# Substitutions in a nanobody directed at an anti-sigma-B factor antagonist

The starting design is a nanobody (VHH) that the modelling cannot place with confidence on its target, an anti-sigma-B factor antagonist from Pseudomonadota. All structures and effects on binding described here are computed estimates, not measurements.

Target: MDISLHEDGARCAVALAGALDIYAAESLRAALLDALSRHAALDLDLSGVDEIDSAGLQVLMAAKALAGAEGGELTMRGHSPAVLEVLELTRLQGYFGDPVVELGAAAREGN

Starting design: QVQLQESGGGLVQPGGSLRLSCAASGTNLRNKIVGWYRQAPGKERELVASILSEDIINYAESVEGRFTISRDNVKNTLYLQMNSLKPEDTAMYYCRDVSSRSWGQGTQVTVSS

Residues are numbered sequentially along each chain, not by an antibody scheme. Each mutant is built on, and compared with, the best design so far, called the template.

## 1. N31W

N31W is predicted to bind less well than the template. It replaces a small polar side chain in CDR1 with a bulky aromatic one. Neither design has a reliable pose, so contacts cannot explain the difference, and Asn31 stays.

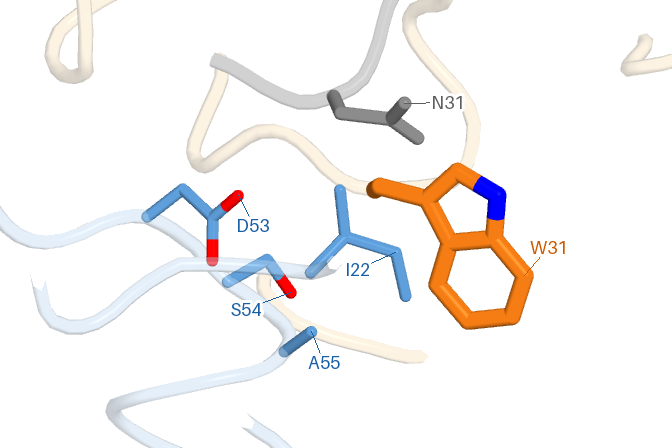
N31W near target Ile22, Asp53, Ser54 and Ala55, with the old side chain gray, the new one orange and target residues blue. The close-ups each come from a single predicted structure, whose polar contacts are dashed; only those that persist from model to model count as bonds in the text.

## 2. S100T

S100T is predicted to strengthen the interaction with the target. The mutant takes up a defined pose, with Thr100 of CDR3 lying against target Glu51. Threonine keeps the hydroxyl and adds a methyl group, which may supply packing surface or restrain the loop. This mutant becomes the template.

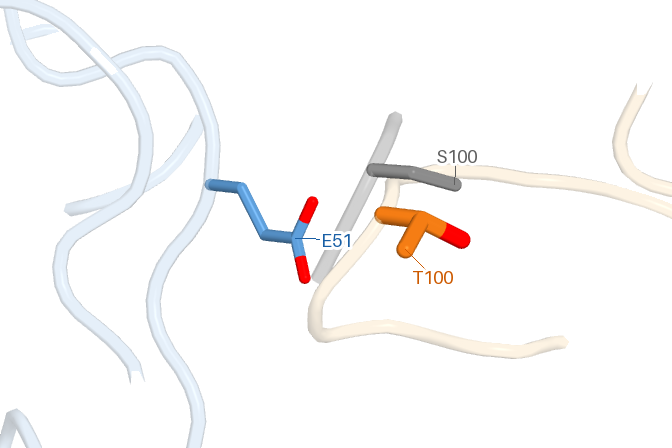
S100T beside target Glu51.

## 3. L52M/V98A

Mutant L52M/V98A is computed to enhance affinity. In CDR2, Leu52 rests on target Leu89 and Thr90, whereas the longer, more flexible Met52 reaches Ser54, Leu57, Gln58 and Thr90. In CDR3, Ala98 keeps valine's contact with target Glu85 but gives up Leu89.

Binder Ser50 and Asn58 gain hydrogen bonds to the target's Leu89 backbone, and Tyr37 gains one to Glu85. The Thr100 contact and a salt bridge from binder Arg101 to target Glu85 are lost. The pair may let CDR2 seat more closely, though their shares cannot be separated. Both are carried forward.

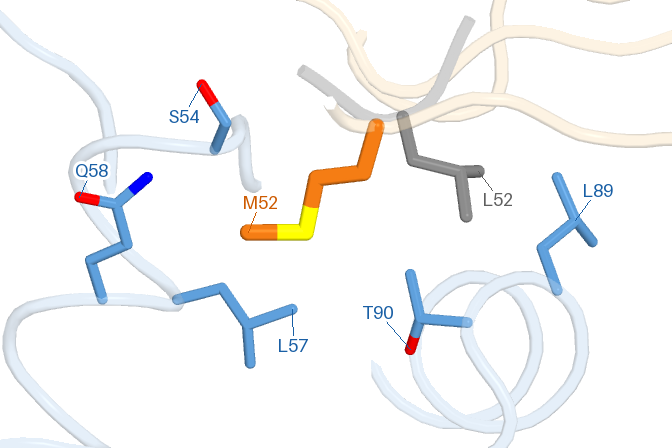
L52M among target Ser54, Leu57, Gln58, Leu89 and Thr90.

## 4. N31V/I33K

For N31V/I33K, the prediction is a large loss of affinity. In the template's CDR1, the Asn31 backbone hydrogen-bonds to target Ser54, and Ile33 lies against target Asp53, Ser54, Val86 and Leu89. The mutant has no dependable pose. A lysine charge on this partly nonpolar patch is a plausible cause, but Val31 may contribute.

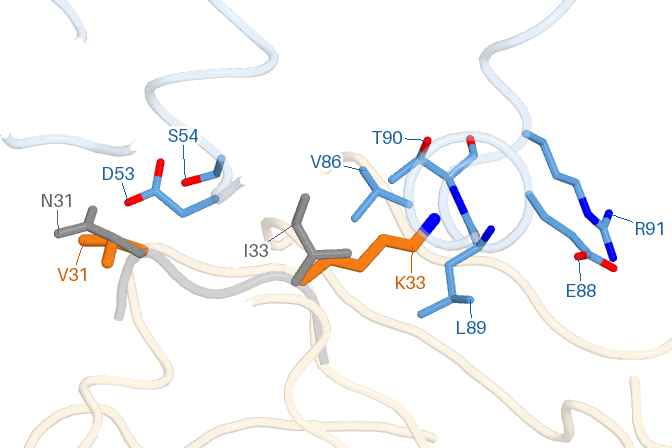
N31V/I33K laid onto the template's pose, near target Asp53, Ser54, Val86 and Leu89.

## 5. N58L

N58L is modelled as a severely impaired binder. The Asn58 amide in CDR2 hydrogen-bonds to the backbone of target Leu89 and Thr90 and rests against Arg91. Leucine still touches Thr90 and Arg91 but cannot form those bonds.

The pose shifts. Binder Ile33 and Tyr37 find new packing, but Tyr37 loses its bond to target Glu85, and binder Ser99 leaves target Ile52 and Asp53. The amide appears to hold the nanobody in register.

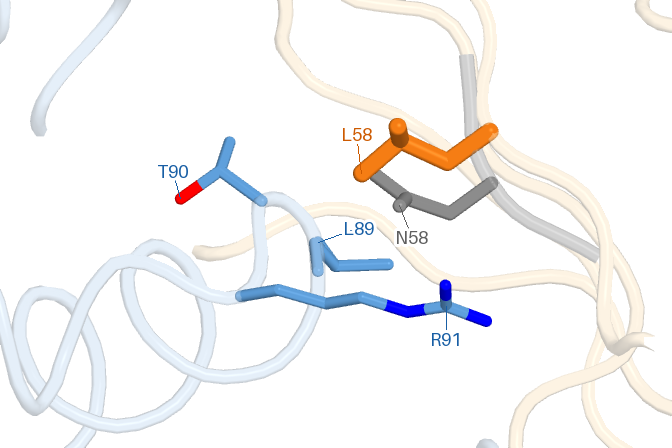
N58L beside target Leu89, Thr90 and Arg91.

## 6. I33T/R96M

Between I33T/R96M and the template, the predicted advantage lies heavily with the template. Threonine makes position 33 smaller and more polar, while methionine removes the charge with which CDR3 Arg96 pairs with target Glu85. No reliable pose remains, and either loss could be responsible.

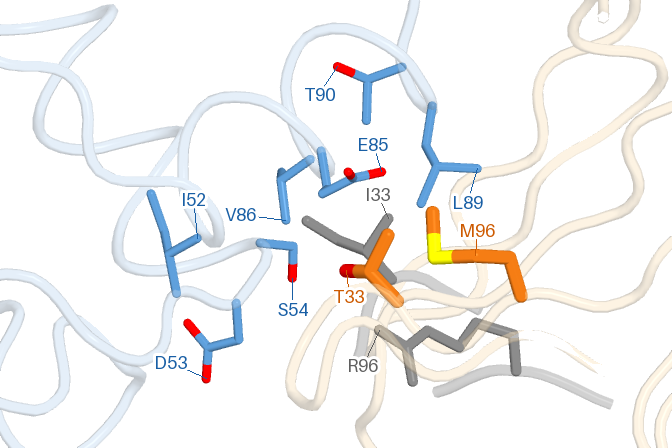
I33T/R96M with target Asp53, Ser54, Glu85, Val86 and Leu89.

## 7. N58S/R96K

N58S/R96K is expected to weaken the interaction greatly. Although both substitutions look conservative, the mutant cannot be placed with confidence. Serine may be too short to reach the backbone of target Leu89 and Thr90, and lysine may not reproduce arginine's geometry against target Glu85. Their effects are not resolved.

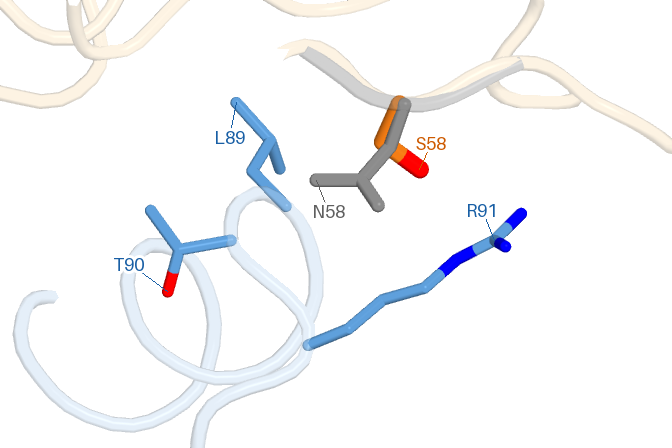
N58S laid onto the template's pose, near target Leu89, Thr90 and Arg91.

## 8. V34L/S53T

Mutant V34L/S53T shows a large gain in predicted affinity. Neither Val34 in CDR1 nor Ser53 in CDR2 contacts the target consistently, and their replacements only graze it, Leu34 at target Leu89 and Thr53 at Gln58. Binder Arg101 regains its salt bridge to target Glu85, while Tyr37 loses its hydrogen bond there.

Such light contacts hardly explain the gain, which may come from better support of the binding loops by either substitution or both. This mutant becomes the template.

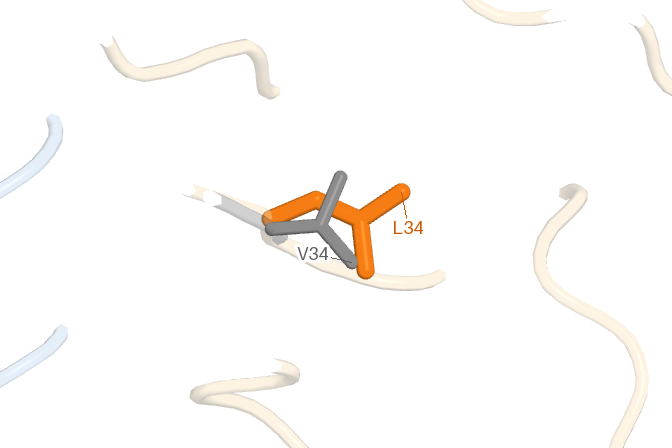
V34L, with no target residue close enough to be drawn.

## 9. I33H/S50A

The prediction for I33H/S50A is sharply reduced affinity. Histidine puts a polar ring where Ile33 now meets target Asp53, Ser54 and Val86. Alanine removes the CDR2 Ser50 hydroxyl that bonds to the target's Leu89 backbone. Either change could account for the absence of a defined pose.

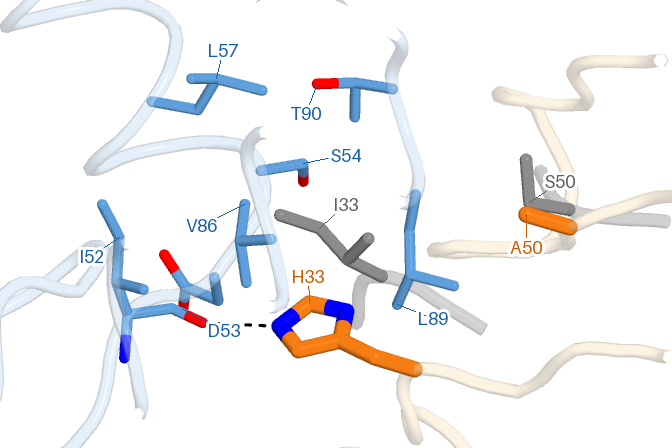
I33H/S50A with target Asp53, Ser54, Val86 and Leu89.

## 10. I33L/A98G

I33L/A98G is predicted to be a much poorer binder. Leu33 keeps isoleucine's contacts and adds target Thr90. Gly98, lacking the methyl group that rests on target Glu85, only brushes Glu85, Val86 and Leu89, and the salt bridge from binder Arg101 disappears. Glycine may loosen CDR3, although leucine's different branching could also matter.

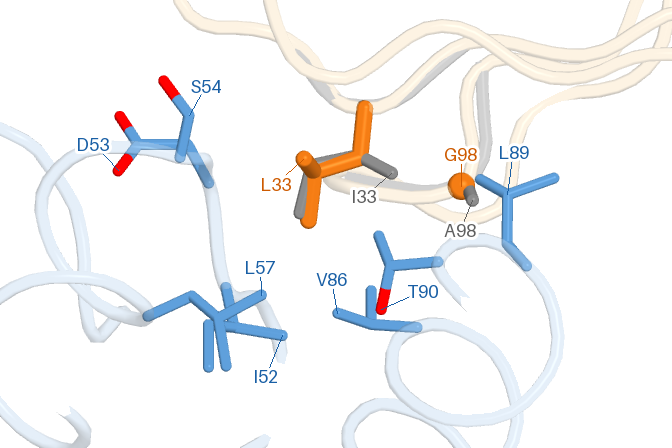
I33L/A98G with target Asp53, Ser54, Val86, Leu89 and Thr90.

## 11. I56L/R101P

Against I56L/R101P, the template is strongly favored in predicted binding. In CDR2, Leu56 trades a faint contact with target Thr90 for packing on Leu92. In CDR3, Arg101 lies across target Pro81 and Ala82 and pairs with Glu85, whereas proline makes no lasting contact. Binder Ser99 also loses target Ile52 and Asp53. Disruption of CDR3 probably outweighs the new packing, though neither substitution is tested alone.

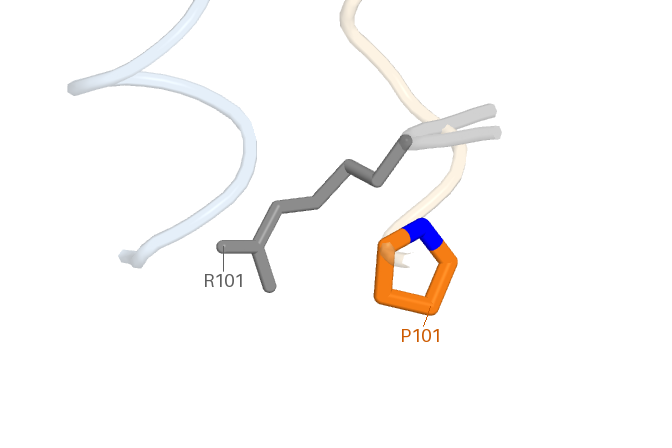
R101P, with the old binder laid onto the new pose and no target residue close enough to be drawn.

## 12. Y59F/S99E

Y59F/S99E markedly weakens the modelled interaction. Phe59 in CDR2 keeps tyrosine's backbone hydrogen bond to target Arg91. Glu99 in CDR3 still touches target Ile52 but loses serine's bond to its backbone, and it brings a negative charge close to Glu51 and Asp53.

Binder residues 31, 52 and 56 gain contacts, while Asn31, Ala98 and Arg101 lose some. Repulsion is a likely contributor, but a cost from removing the tyrosine hydroxyl is not excluded.

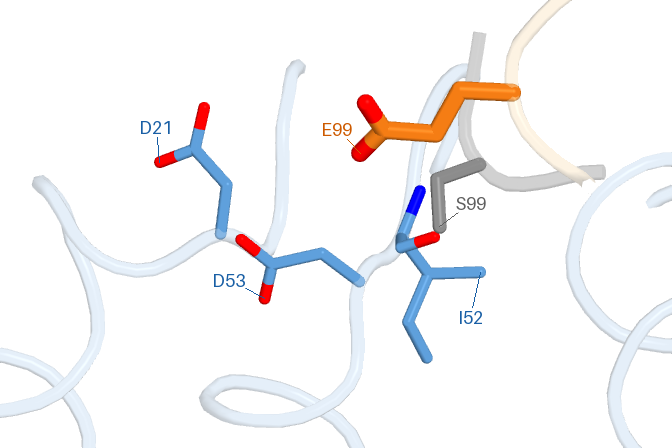
S99E near target Asp21, Ile52 and Asp53.

## 13. N31G/A98V

Mutant N31G/A98V is computed to lower affinity substantially. Gly31 preserves the backbone bonds to target Ser54. The restored Val98 touches target Val86 and Leu89 as well as Glu85, and binder Tyr37 again bonds to Glu85. These added contacts do not explain the loss. Glycine may make CDR1 too mobile, or valine may crowd the interface.

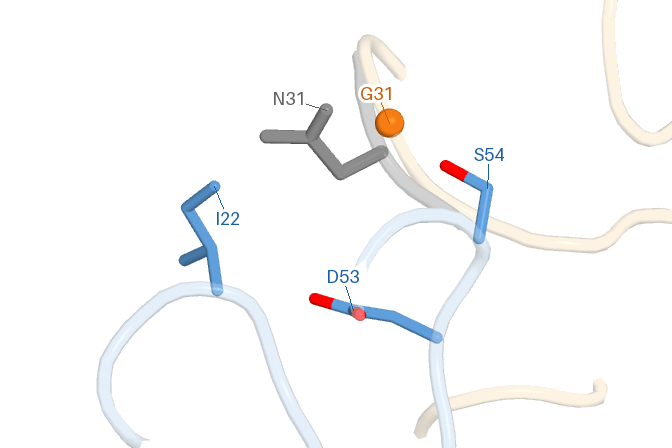
N31G near target Ile22, Asp53 and Ser54.

## 14. N31F/T53N

For N31F/T53N, predicted affinity is about unchanged. Phe31 keeps the backbone bonds to target Ser54 and lays its ring against Ile22 and Asp53. Binder Asn53, like threonine, only skims target Gln58, and binder Ile33 and Ile56 gain packing on target Thr90. Both positions seem to allow some variation, unless opposing effects cancel. The template is retained.

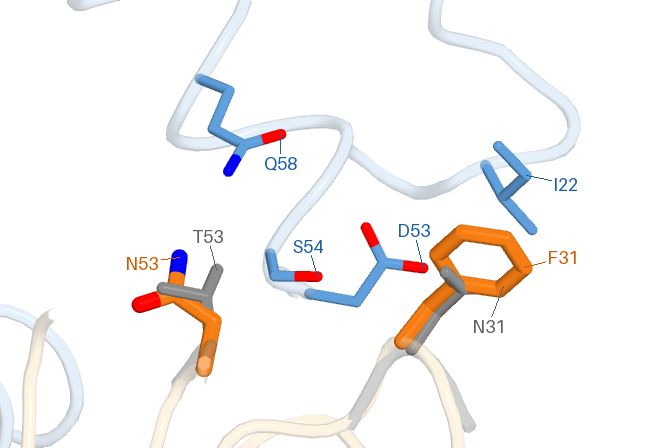
N31F/T53N with target Ile22, Asp53, Ser54 and Gln58.

## 15. L34P/Y59F

L34P/Y59F is modelled as a far weaker binder. Pro34 loses leucine's slight contact with target Leu89, while Phe59 again keeps its backbone bond to target Arg91. Binder residues 31, 33 and 56 gain packing, but Ala98 leaves target Glu85, and Ser99 leaves Ile52 and Asp53.

Proline may distort the strand that supports CDR1. However, both mutants carrying Y59F fare badly, so that substitution cannot be assumed harmless.

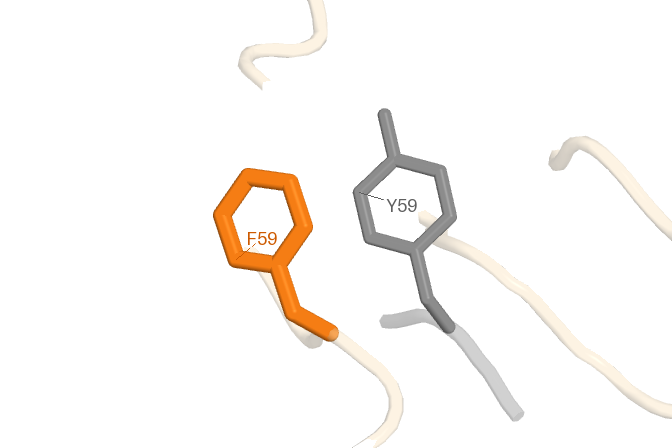
Y59F, with no target residue close enough to be drawn.

## 16. L34F

Between L34F and the template, the predicted advantage goes to the template. Phenylalanine grazes target Leu89 as leucine does, and binder Asn31 gains a contact with target Ile22. The contacts offer no reason for the decline. The larger ring may fit less well within the nanobody itself.

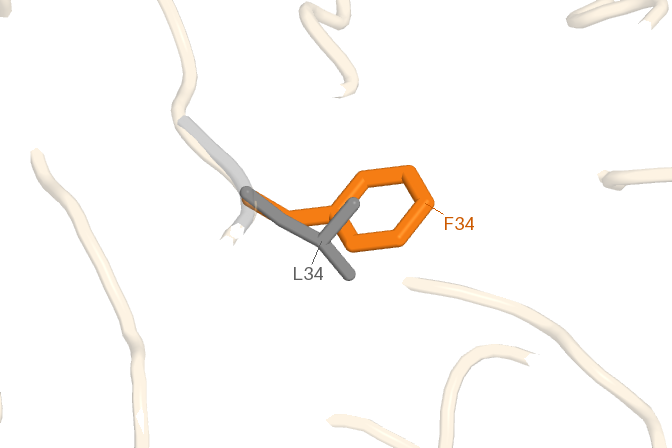
L34F, with no target residue close enough to be drawn.

## 17. S50R/A98G

S50R/A98G is expected to weaken binding severely, and it leaves no trustworthy pose. Arginine puts a long, charged chain where the small Ser50 fits against target Leu89 and bonds to its backbone. Crowding is plausible, but Gly98 also removes the methyl group that rests on target Glu85, so the cause is uncertain.

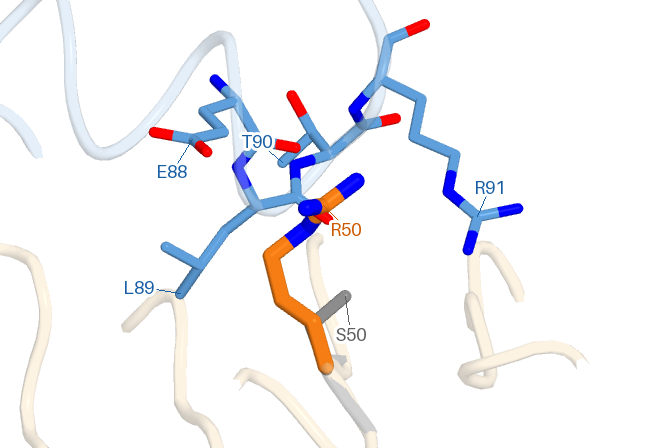
S50R laid onto the template's pose, near target Glu88, Leu89, Thr90 and Arg91.

## 18. I33R

Mutant I33R has much lower predicted affinity. This substitution alone abolishes the defined pose. Although target Asp53 is nearby, the site that holds Ile33 also includes the nonpolar Val86 and appears unable to accommodate a long, charged side chain.

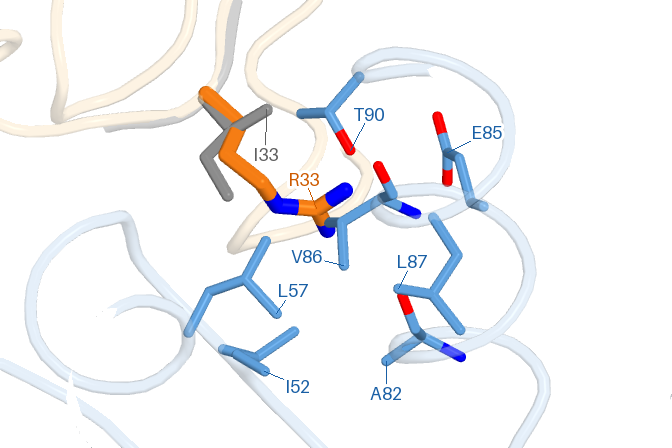
I33R laid onto the template's pose, near target Ile52, Leu57, Glu85, Val86 and Thr90.

## 19. I33N

The prediction for I33N is a steep drop in affinity. Asparagine is uncharged and close to isoleucine in size, yet the mutant has no settled pose. Together with I33R, this suggests that the site beside target Val86 needs a nonpolar side chain and not merely a compact one.

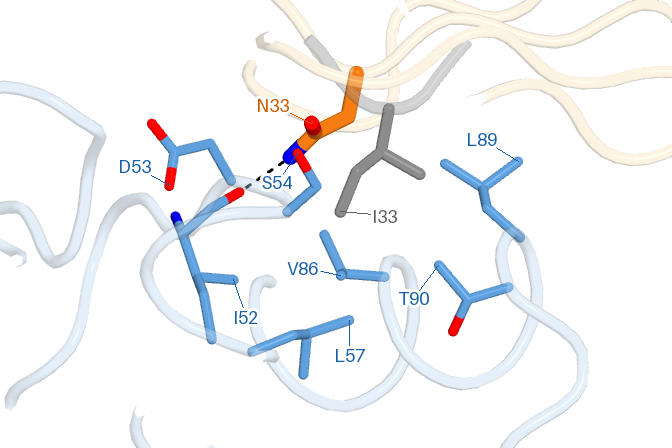
I33N among target Asp53, Ser54, Leu57, Val86 and Leu89.

## The final design

The best design overall is mutant 8, which carries V34L/L52M/S53T/V98A/S100T relative to the start. It is predicted to bind far better than the starting design, and its interface is modelled with confidence.

Final design: QVQLQESGGGLVQPGGSLRLSCAASGTNLRNKILGWYRQAPGKERELVASIMTEDIINYAESVEGRFTISRDNVKNTLYLQMNSLKPEDTAMYYCRDASTRSWGQGTQVTVSS

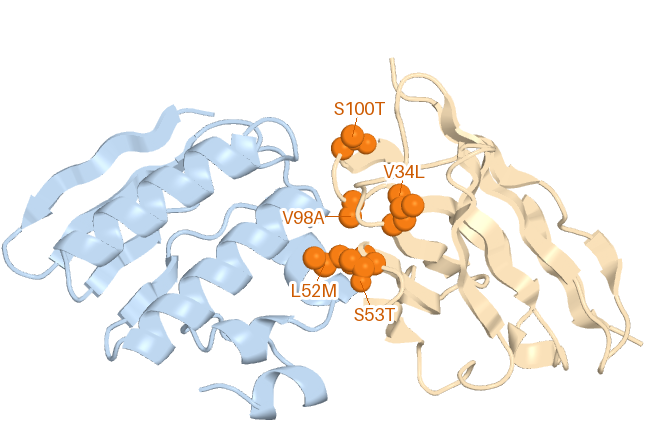
The whole final complex, with the target pale blue, the binder pale orange and the side chains that differ from the start as orange spheres.

## What the predictions favor against this target

The predictions favor nonpolar packing on the target's helices, surrounded by well-placed polar bonds. Binder Ile33 covers target Asp53, Ser54 and Val86, Met52 spans Ser54, Leu57, Gln58 and Thr90, and framework Leu47 meets Leu89. Every mutant that replaces Ile33 fares far worse, although only arginine and asparagine are tested alone.

The target's exposed backbone favors short polar side chains: binder Ser50 at target Leu89, Asn58 at Leu89 and Thr90, and Ser99 at Ile52. The evidence is most direct for Asn58. Binder Asn31 and Tyr59 bond through their own backbones to target Ser54 and Arg91, and position 31 can carry phenylalanine, at least alongside T53N.

Target Glu85 favors positive partners, supplied by binder Arg96 and Arg101, with the small Ala98 packed against it. Away from the main contacts, leucine is preferred to phenylalanine at binder position 34, probably for its fit within the fold.

The predictions argue against charged or polar side chains at binder position 33 and against removing the amide at 58. Less certainly, because these changes come in pairs, they disfavor bulk at 50, an acid at 99, loss of either arginine, glycine at 98, and proline at 34 or 101. Extra contacts alone do not reliably improve predicted binding.